Tuning an antibody against a No apical meristem-associated domain

The target is a No apical meristem-associated C-terminal domain-containing protein from the nightshade family, Solanaceae. Its site is mostly helical, with adjoining loops, and mixes hydrophobic and charged side chains.

Target sequence: MSRSSGYSLNEDKLLCQIYVDISQDPITGICQSYDQFWVRIEQSYNNLKEESWIYRNKKSLQCRIALIEKAVRKLSACIRQIENLHPSGASDIDIINQAKILLMQEPTYKKGFKFDHVWNLMKDFEKFKDIDTGKKKFEDKALLCNHRSPRLLVLHHL

Starting antibody Fv: VH: EVQLVQSGAEVKKPGESLKISCKGSGYSSNSPWIGWVRQMPGKGLEWMGMIYIDISIKRYSPSFQGQVTISADKSITTAYLQWSSLKASDTAMYYCARYLFIQMVFVLVPWGQGTLVTVSS VL: DIVMTQTPLSSPVTLGQPASISCRSSQSLLSGDGNDELSWLQQRPGQPPRLLIYKASSRESGVPDRFSGSGAGTDFTLKISRVEAEDVGVYYCMQNLLLPNTFGGGTKVEIK

All structures and outcomes here are computed predictions, and experiments might show something different. Numbering runs sequentially along each chain.

The first design combines heavy-chain Ile57Asn and Val105Trp with light-chain Leu98Asn. The isoleucine rests against target Leu14, Glu50 and Trp53, while the valine and leucine graze target Arg40 and Asn47, respectively. This variant and the start are predicted to bind about equally: true or false?

Result: False; it fares worse, and the start remains the working design. The variant cannot be placed reliably on the target, and no single substitution can be blamed.

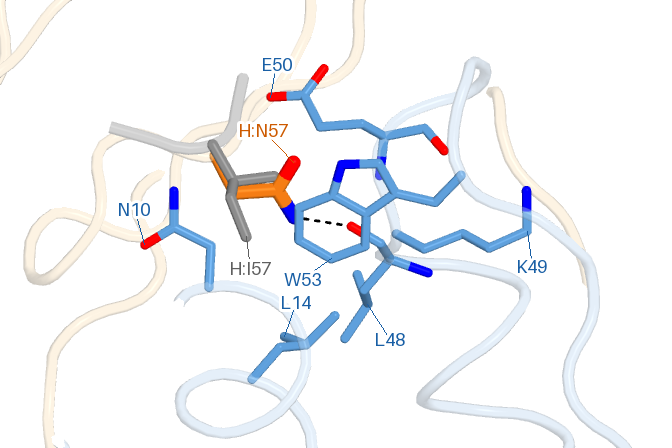
Heavy-chain Ile57Asn, with the old side chain gray, the new one orange, and target residues including Leu14, Glu50 and Trp53 blue. These views use one predicted model apiece and draw its polar contacts as dashes; the discussion ignores those that don't recur across predictions.

Heavy-chain Trp33Phe shrinks a CDR-H1 ring that touches target Leu14 and Leu48. Can it be regarded as beneficial?

Result: Yes, predicted binding improves greatly, and this becomes the working design. Phenylalanine keeps both contacts and adds target Gln17. The smaller ring may let the surfaces settle together, since CDR-H3 also gains contacts with target Phe37 and Ser44.

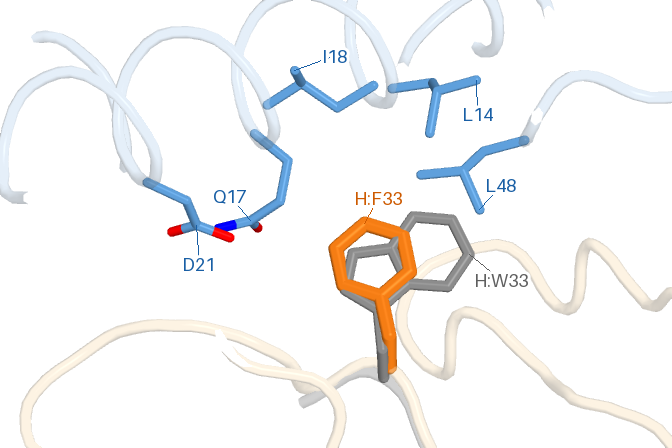
Heavy-chain Trp33Phe beside target Leu14, Gln17 and Leu48.

Light-chain Glu37Asp shortens a CDR-L1 side chain that forms a salt bridge with target Arg40. True or false: this variant would outperform the working design?

Result: True, it is predicted to bind better and is carried forward. Aspartate keeps the bridge, and both it and light-chain Ser31 gain hydrogen bonds to target Gln43. A shorter acid seems to fit this polar patch better.

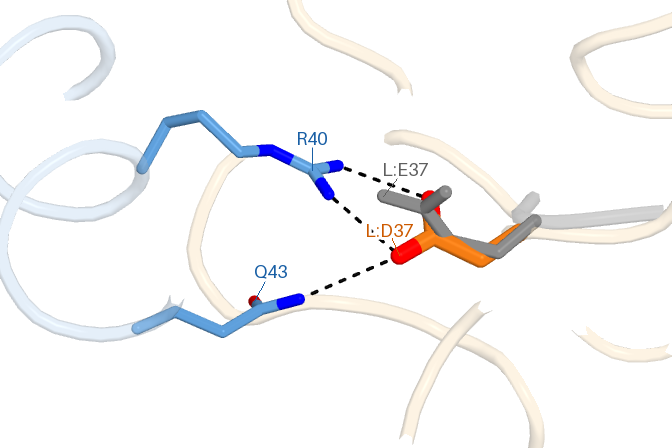
Light-chain Glu37Asp with target Arg40 and Gln43.

Light-chain Ser31Ala removes the hydroxyl from a CDR-L1 residue that hydrogen-bonds to target Arg40 and Gln43. Is it true that binding stays about equal?

Result: True, as modelled, and the working design stands. Alanine only brushes those residues, suggesting that the bonds add little net benefit.

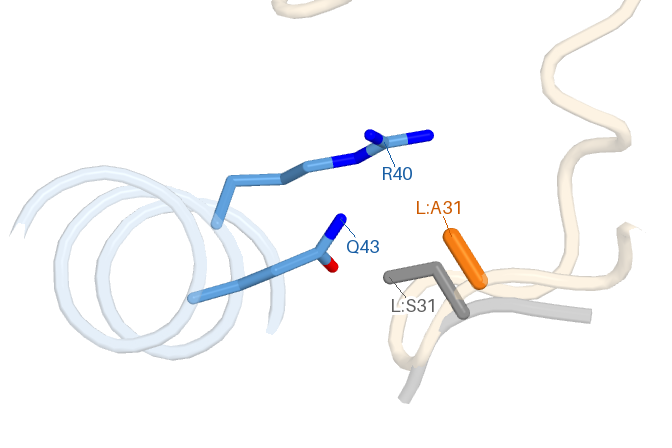
Light-chain Ser31Ala with target Arg40 and Gln43.

Also in CDR-L1, light-chain Asp33Leu replaces an acid that pairs with target Arg40 and makes a backbone hydrogen bond to target Gln36. Does this benefit binding?

Result: No, it is predicted to be highly detrimental and is set aside. No dependable binding geometry emerges, but losing a charge partner for the arginine is a plausible cause.

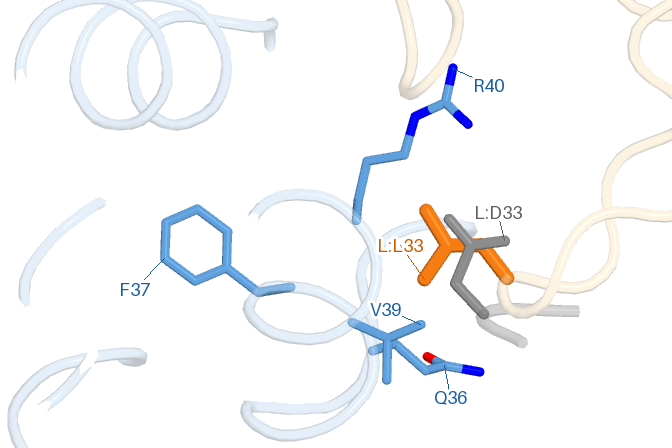
Light-chain Asp33Leu near target Gln36 and Arg40.

The next design joins heavy-chain Ile57Leu and Leu100Val with light-chain Ser31Ala. The isoleucine meets target Leu14, Glu50 and Trp53, the CDR-H3 leucine has no steady target contact, and the serine bonds to target Arg40 and Gln43. Would this outperform the working design?

Result: Yes, predicted binding improves, and all three are kept. Heavy-chain Leu57 trades target Leu14 for Lys49, and light-chain Leu99 picks up target Leu48. The new valine and alanine make little or no contact. A better fit against the target loop may explain the gain, though the leucine is not tested alone.

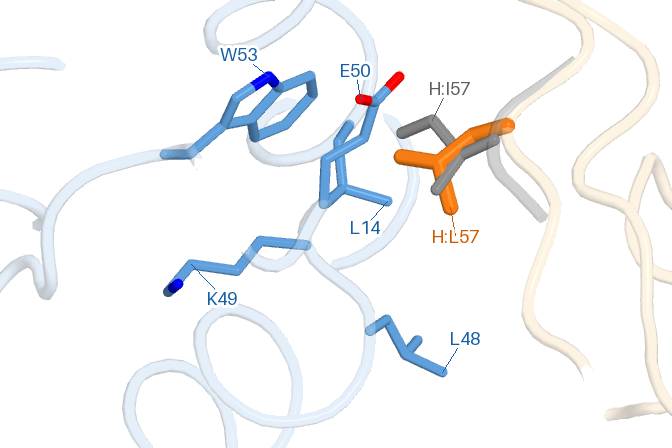
Heavy-chain Ile57Leu beside target Lys49, Glu50 and Trp53.

Heavy-chain Tyr52Leu and Phe101Leu come with light-chain Leu99Phe. The CDR-H2 tyrosine bonds to the target's Lys13 backbone and touches its Leu14 and Gln17. The CDR-H3 phenylalanine covers target Ile18, Asp21, Ile22 and Ser44, and the CDR-L3 leucine meets target Asn47 and Leu48. Binding stays about equal: true or false?

Result: False; predicted binding is far worse, and none is kept. Heavy-chain Leu52 loses the hydrogen bond and most packing, while heavy-chain Leu101 gives up target Ile18 and Ser44 for Asp25. Light-chain Phe99 retains the old contacts, so the two missing rings are the likelier, though unproven, causes.

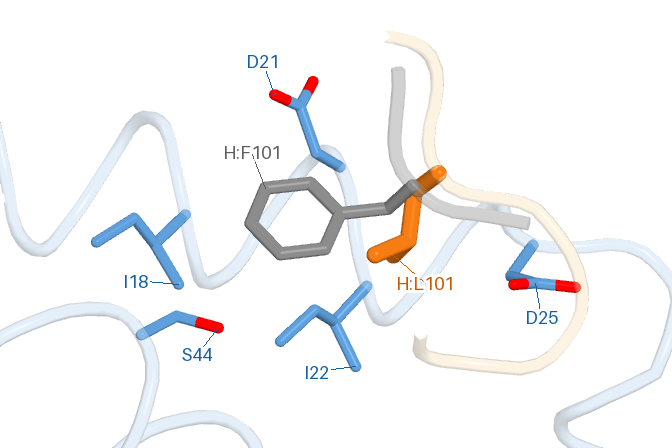
Heavy-chain Phe101Leu among target Ile18, Asp21, Ile22 and Ser44.

Heavy-chain Leu57Pro alters the CDR-H2 residue lying against target Lys49, Glu50 and Trp53. Can it be counted as beneficial?

Result: No, it weakens modelled binding, so leucine stays. Proline reaches only target Glu50, and heavy-chain Tyr52 loses its hydrogen bond. The compact, rigid ring probably covers less surface and may distort the loop.

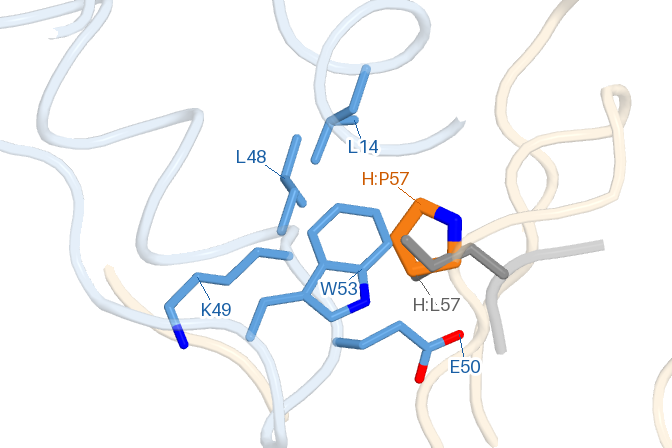
Heavy-chain Leu57Pro beside target Lys49, Glu50 and Trp53.

Light-chain Leu98Lys puts a charge at a CDR-L3 position that only skims target Asn47. True or false: it would beat the working design?

Result: False, the two are predicted to tie, and leucine stays. Lysine makes equally slight contact, so this side chain probably matters little, although its neighbours lose some contact with target Asn47.

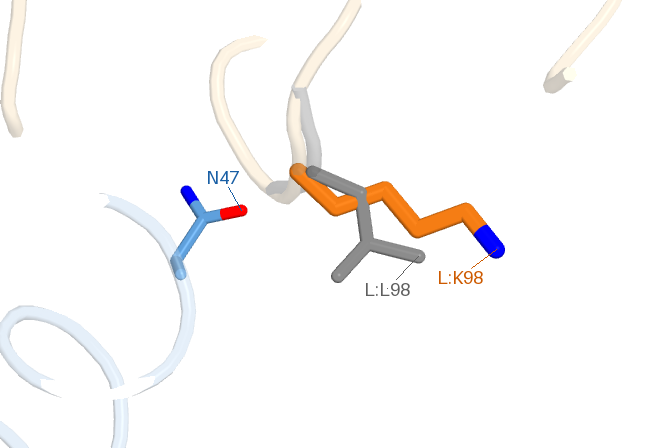
Light-chain Leu98Lys near target Asn47.

Heavy-chain Gln103Asn shortens a CDR-H3 residue that touches target Ile27 and bonds through its backbone to target Asp25. Is it true that the two versions bind about equally?

Result: True, according to the prediction, and glutamine is retained. Asparagine preserves both interactions, which likely explains the tie.

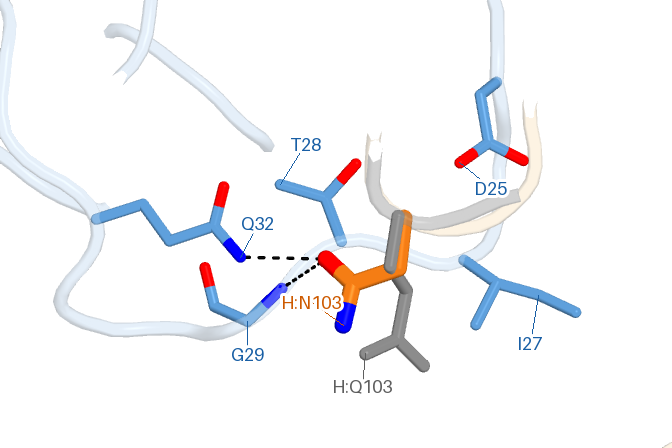
Heavy-chain Gln103Asn with target Asp25 and Ile27.

Heavy-chain Arg59Trp replaces a CDR-H2 residue that hydrogen-bonds to the target backbone at Asn47 and Lys49. Is this beneficial?

Result: No, computed binding worsens, and arginine stays. Tryptophan instead lies against target Leu48 and bonds to its backbone, while light-chain Leu99 loses its hold on target Asn47 and Leu48. The bulky ring may crowd out that neighbour.

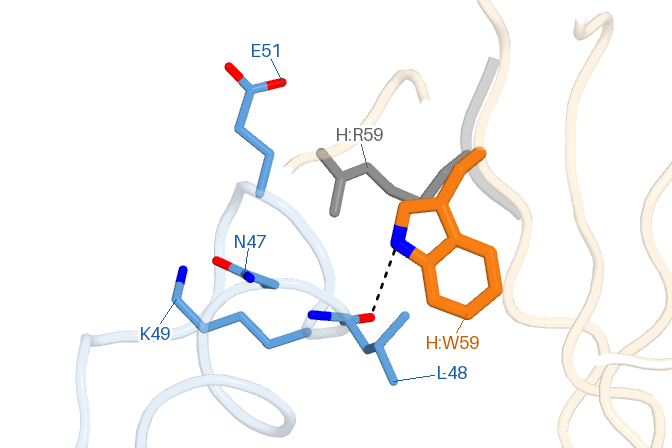
Heavy-chain Arg59Trp beside target Asn47, Leu48 and Lys49.

Another design combines heavy-chain Leu57Arg and Met104Ile with light-chain Leu99Asn. The heavy-chain leucine touches target Lys49, Glu50 and Trp53; the CDR-H3 methionine nestles among target Ile22, Thr28, Gln32, Gln36 and Arg40; and the light-chain leucine holds target Asn47 and Leu48. Would it outperform the working design?

Result: No, it is expected to bind far worse and is dropped. Arginine gains a salt bridge to target Glu50 but loses Trp53, isoleucine misses target Thr28, and asparagine scarcely reaches the target. Lost packing may outweigh the new bridge, though the effects cannot be separated.

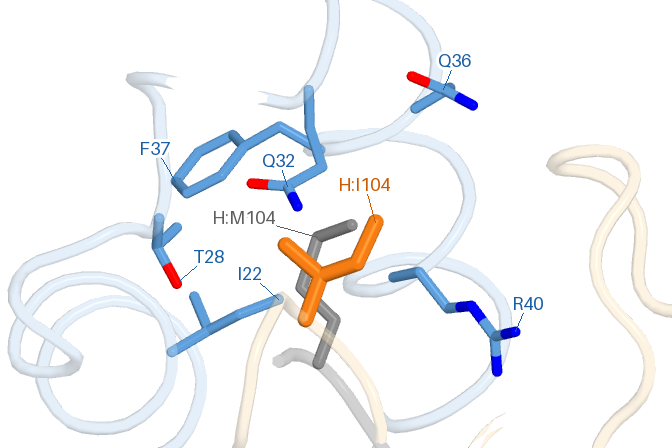
Heavy-chain Met104Ile among target Ile22, Thr28, Gln32 and Arg40.

Light-chain Asp37Ala removes one of the acids paired with target Arg40. Binding stays about equal: true or false?

Result: False; predicted binding is worse, so aspartate remains. Alanine makes no steady contact, and heavy-chain Phe101 loses target Ile18. Together with the glutamate comparison, this suggests that both charge and length matter.

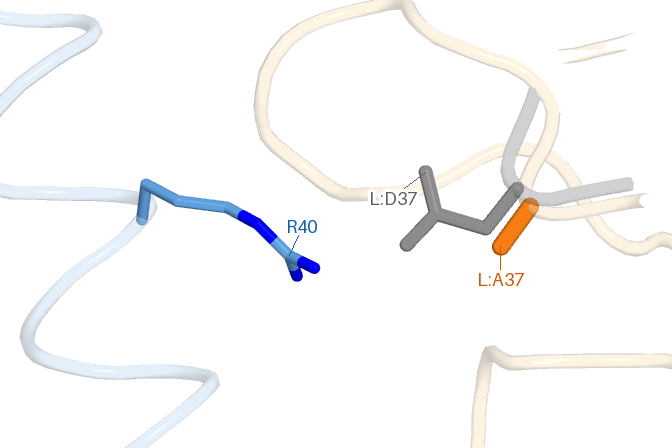
Light-chain Asp37Ala near target Arg40.

Heavy-chain Gln103Gly strips the side chain from the residue contacting target Asp25 and Ile27. Can this be regarded as beneficial?

Result: No, it is predicted to be inconsequential and is not adopted. Glycine loses target Ile27 but keeps the bond to target Asp25. As with asparagine, the backbone appears to be what counts.

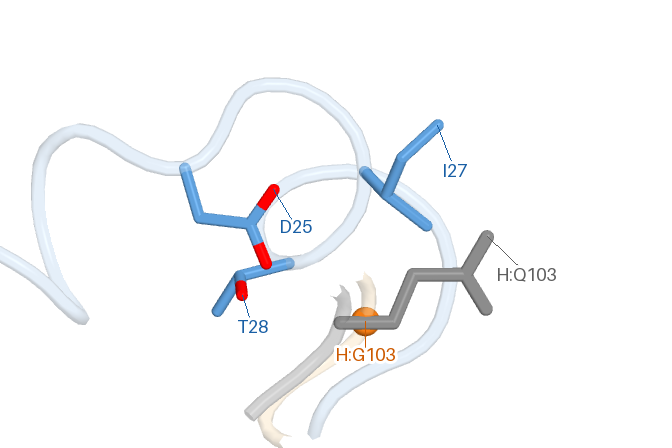
Heavy-chain Gln103Gly with target Asp25 and Ile27.

The best design carries heavy-chain Trp33Phe, Ile57Leu and Leu100Val with light-chain Ser31Ala and Glu37Asp. It is predicted to bind far better than the start, with a confidently modelled interface.

Final sequence: VH: EVQLVQSGAEVKKPGESLKISCKGSGYSSNSPFIGWVRQMPGKGLEWMGMIYIDISLKRYSPSFQGQVTISADKSITTAYLQWSSLKASDTAMYYCARYVFIQMVFVLVPWGQGTLVTVSS VL: DIVMTQTPLSSPVTLGQPASISCRSSQSLLAGDGNDDLSWLQQRPGQPPRLLIYKASSRESGVPDRFSGSGAGTDFTLKISRVEAEDVGVYYCMQNLLLPNTFGGGTKVEIK

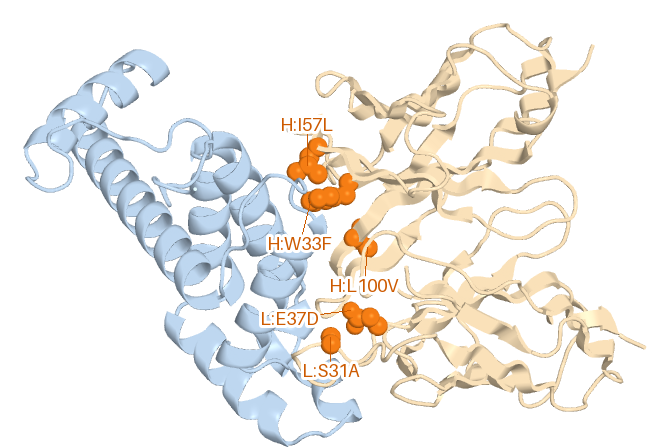
The final complex, with the target pale blue, the antibody pale orange, and side chains that differ from the start as orange spheres.

Against this target, the predictions favor short acids at light-chain 33 and 37 to meet target Arg40. On the heavy chain, they favor phenylalanine over tryptophan at 33, leucine at 57 against the target loop, and arginine at 59 to bond with the target backbone. Evidence from combined substitutions also supports aromatic rings at heavy-chain 52 and 101, methionine at heavy-chain 104 and leucine at light-chain 99.

Heavy-chain 103 and light-chain 31 and 98 tolerate the replacements tried. The changes to avoid, as modelled, are removing either acid, putting proline at heavy-chain 57 or tryptophan at heavy-chain 59, and probably trading well-packed hydrophobic side chains for polar ones.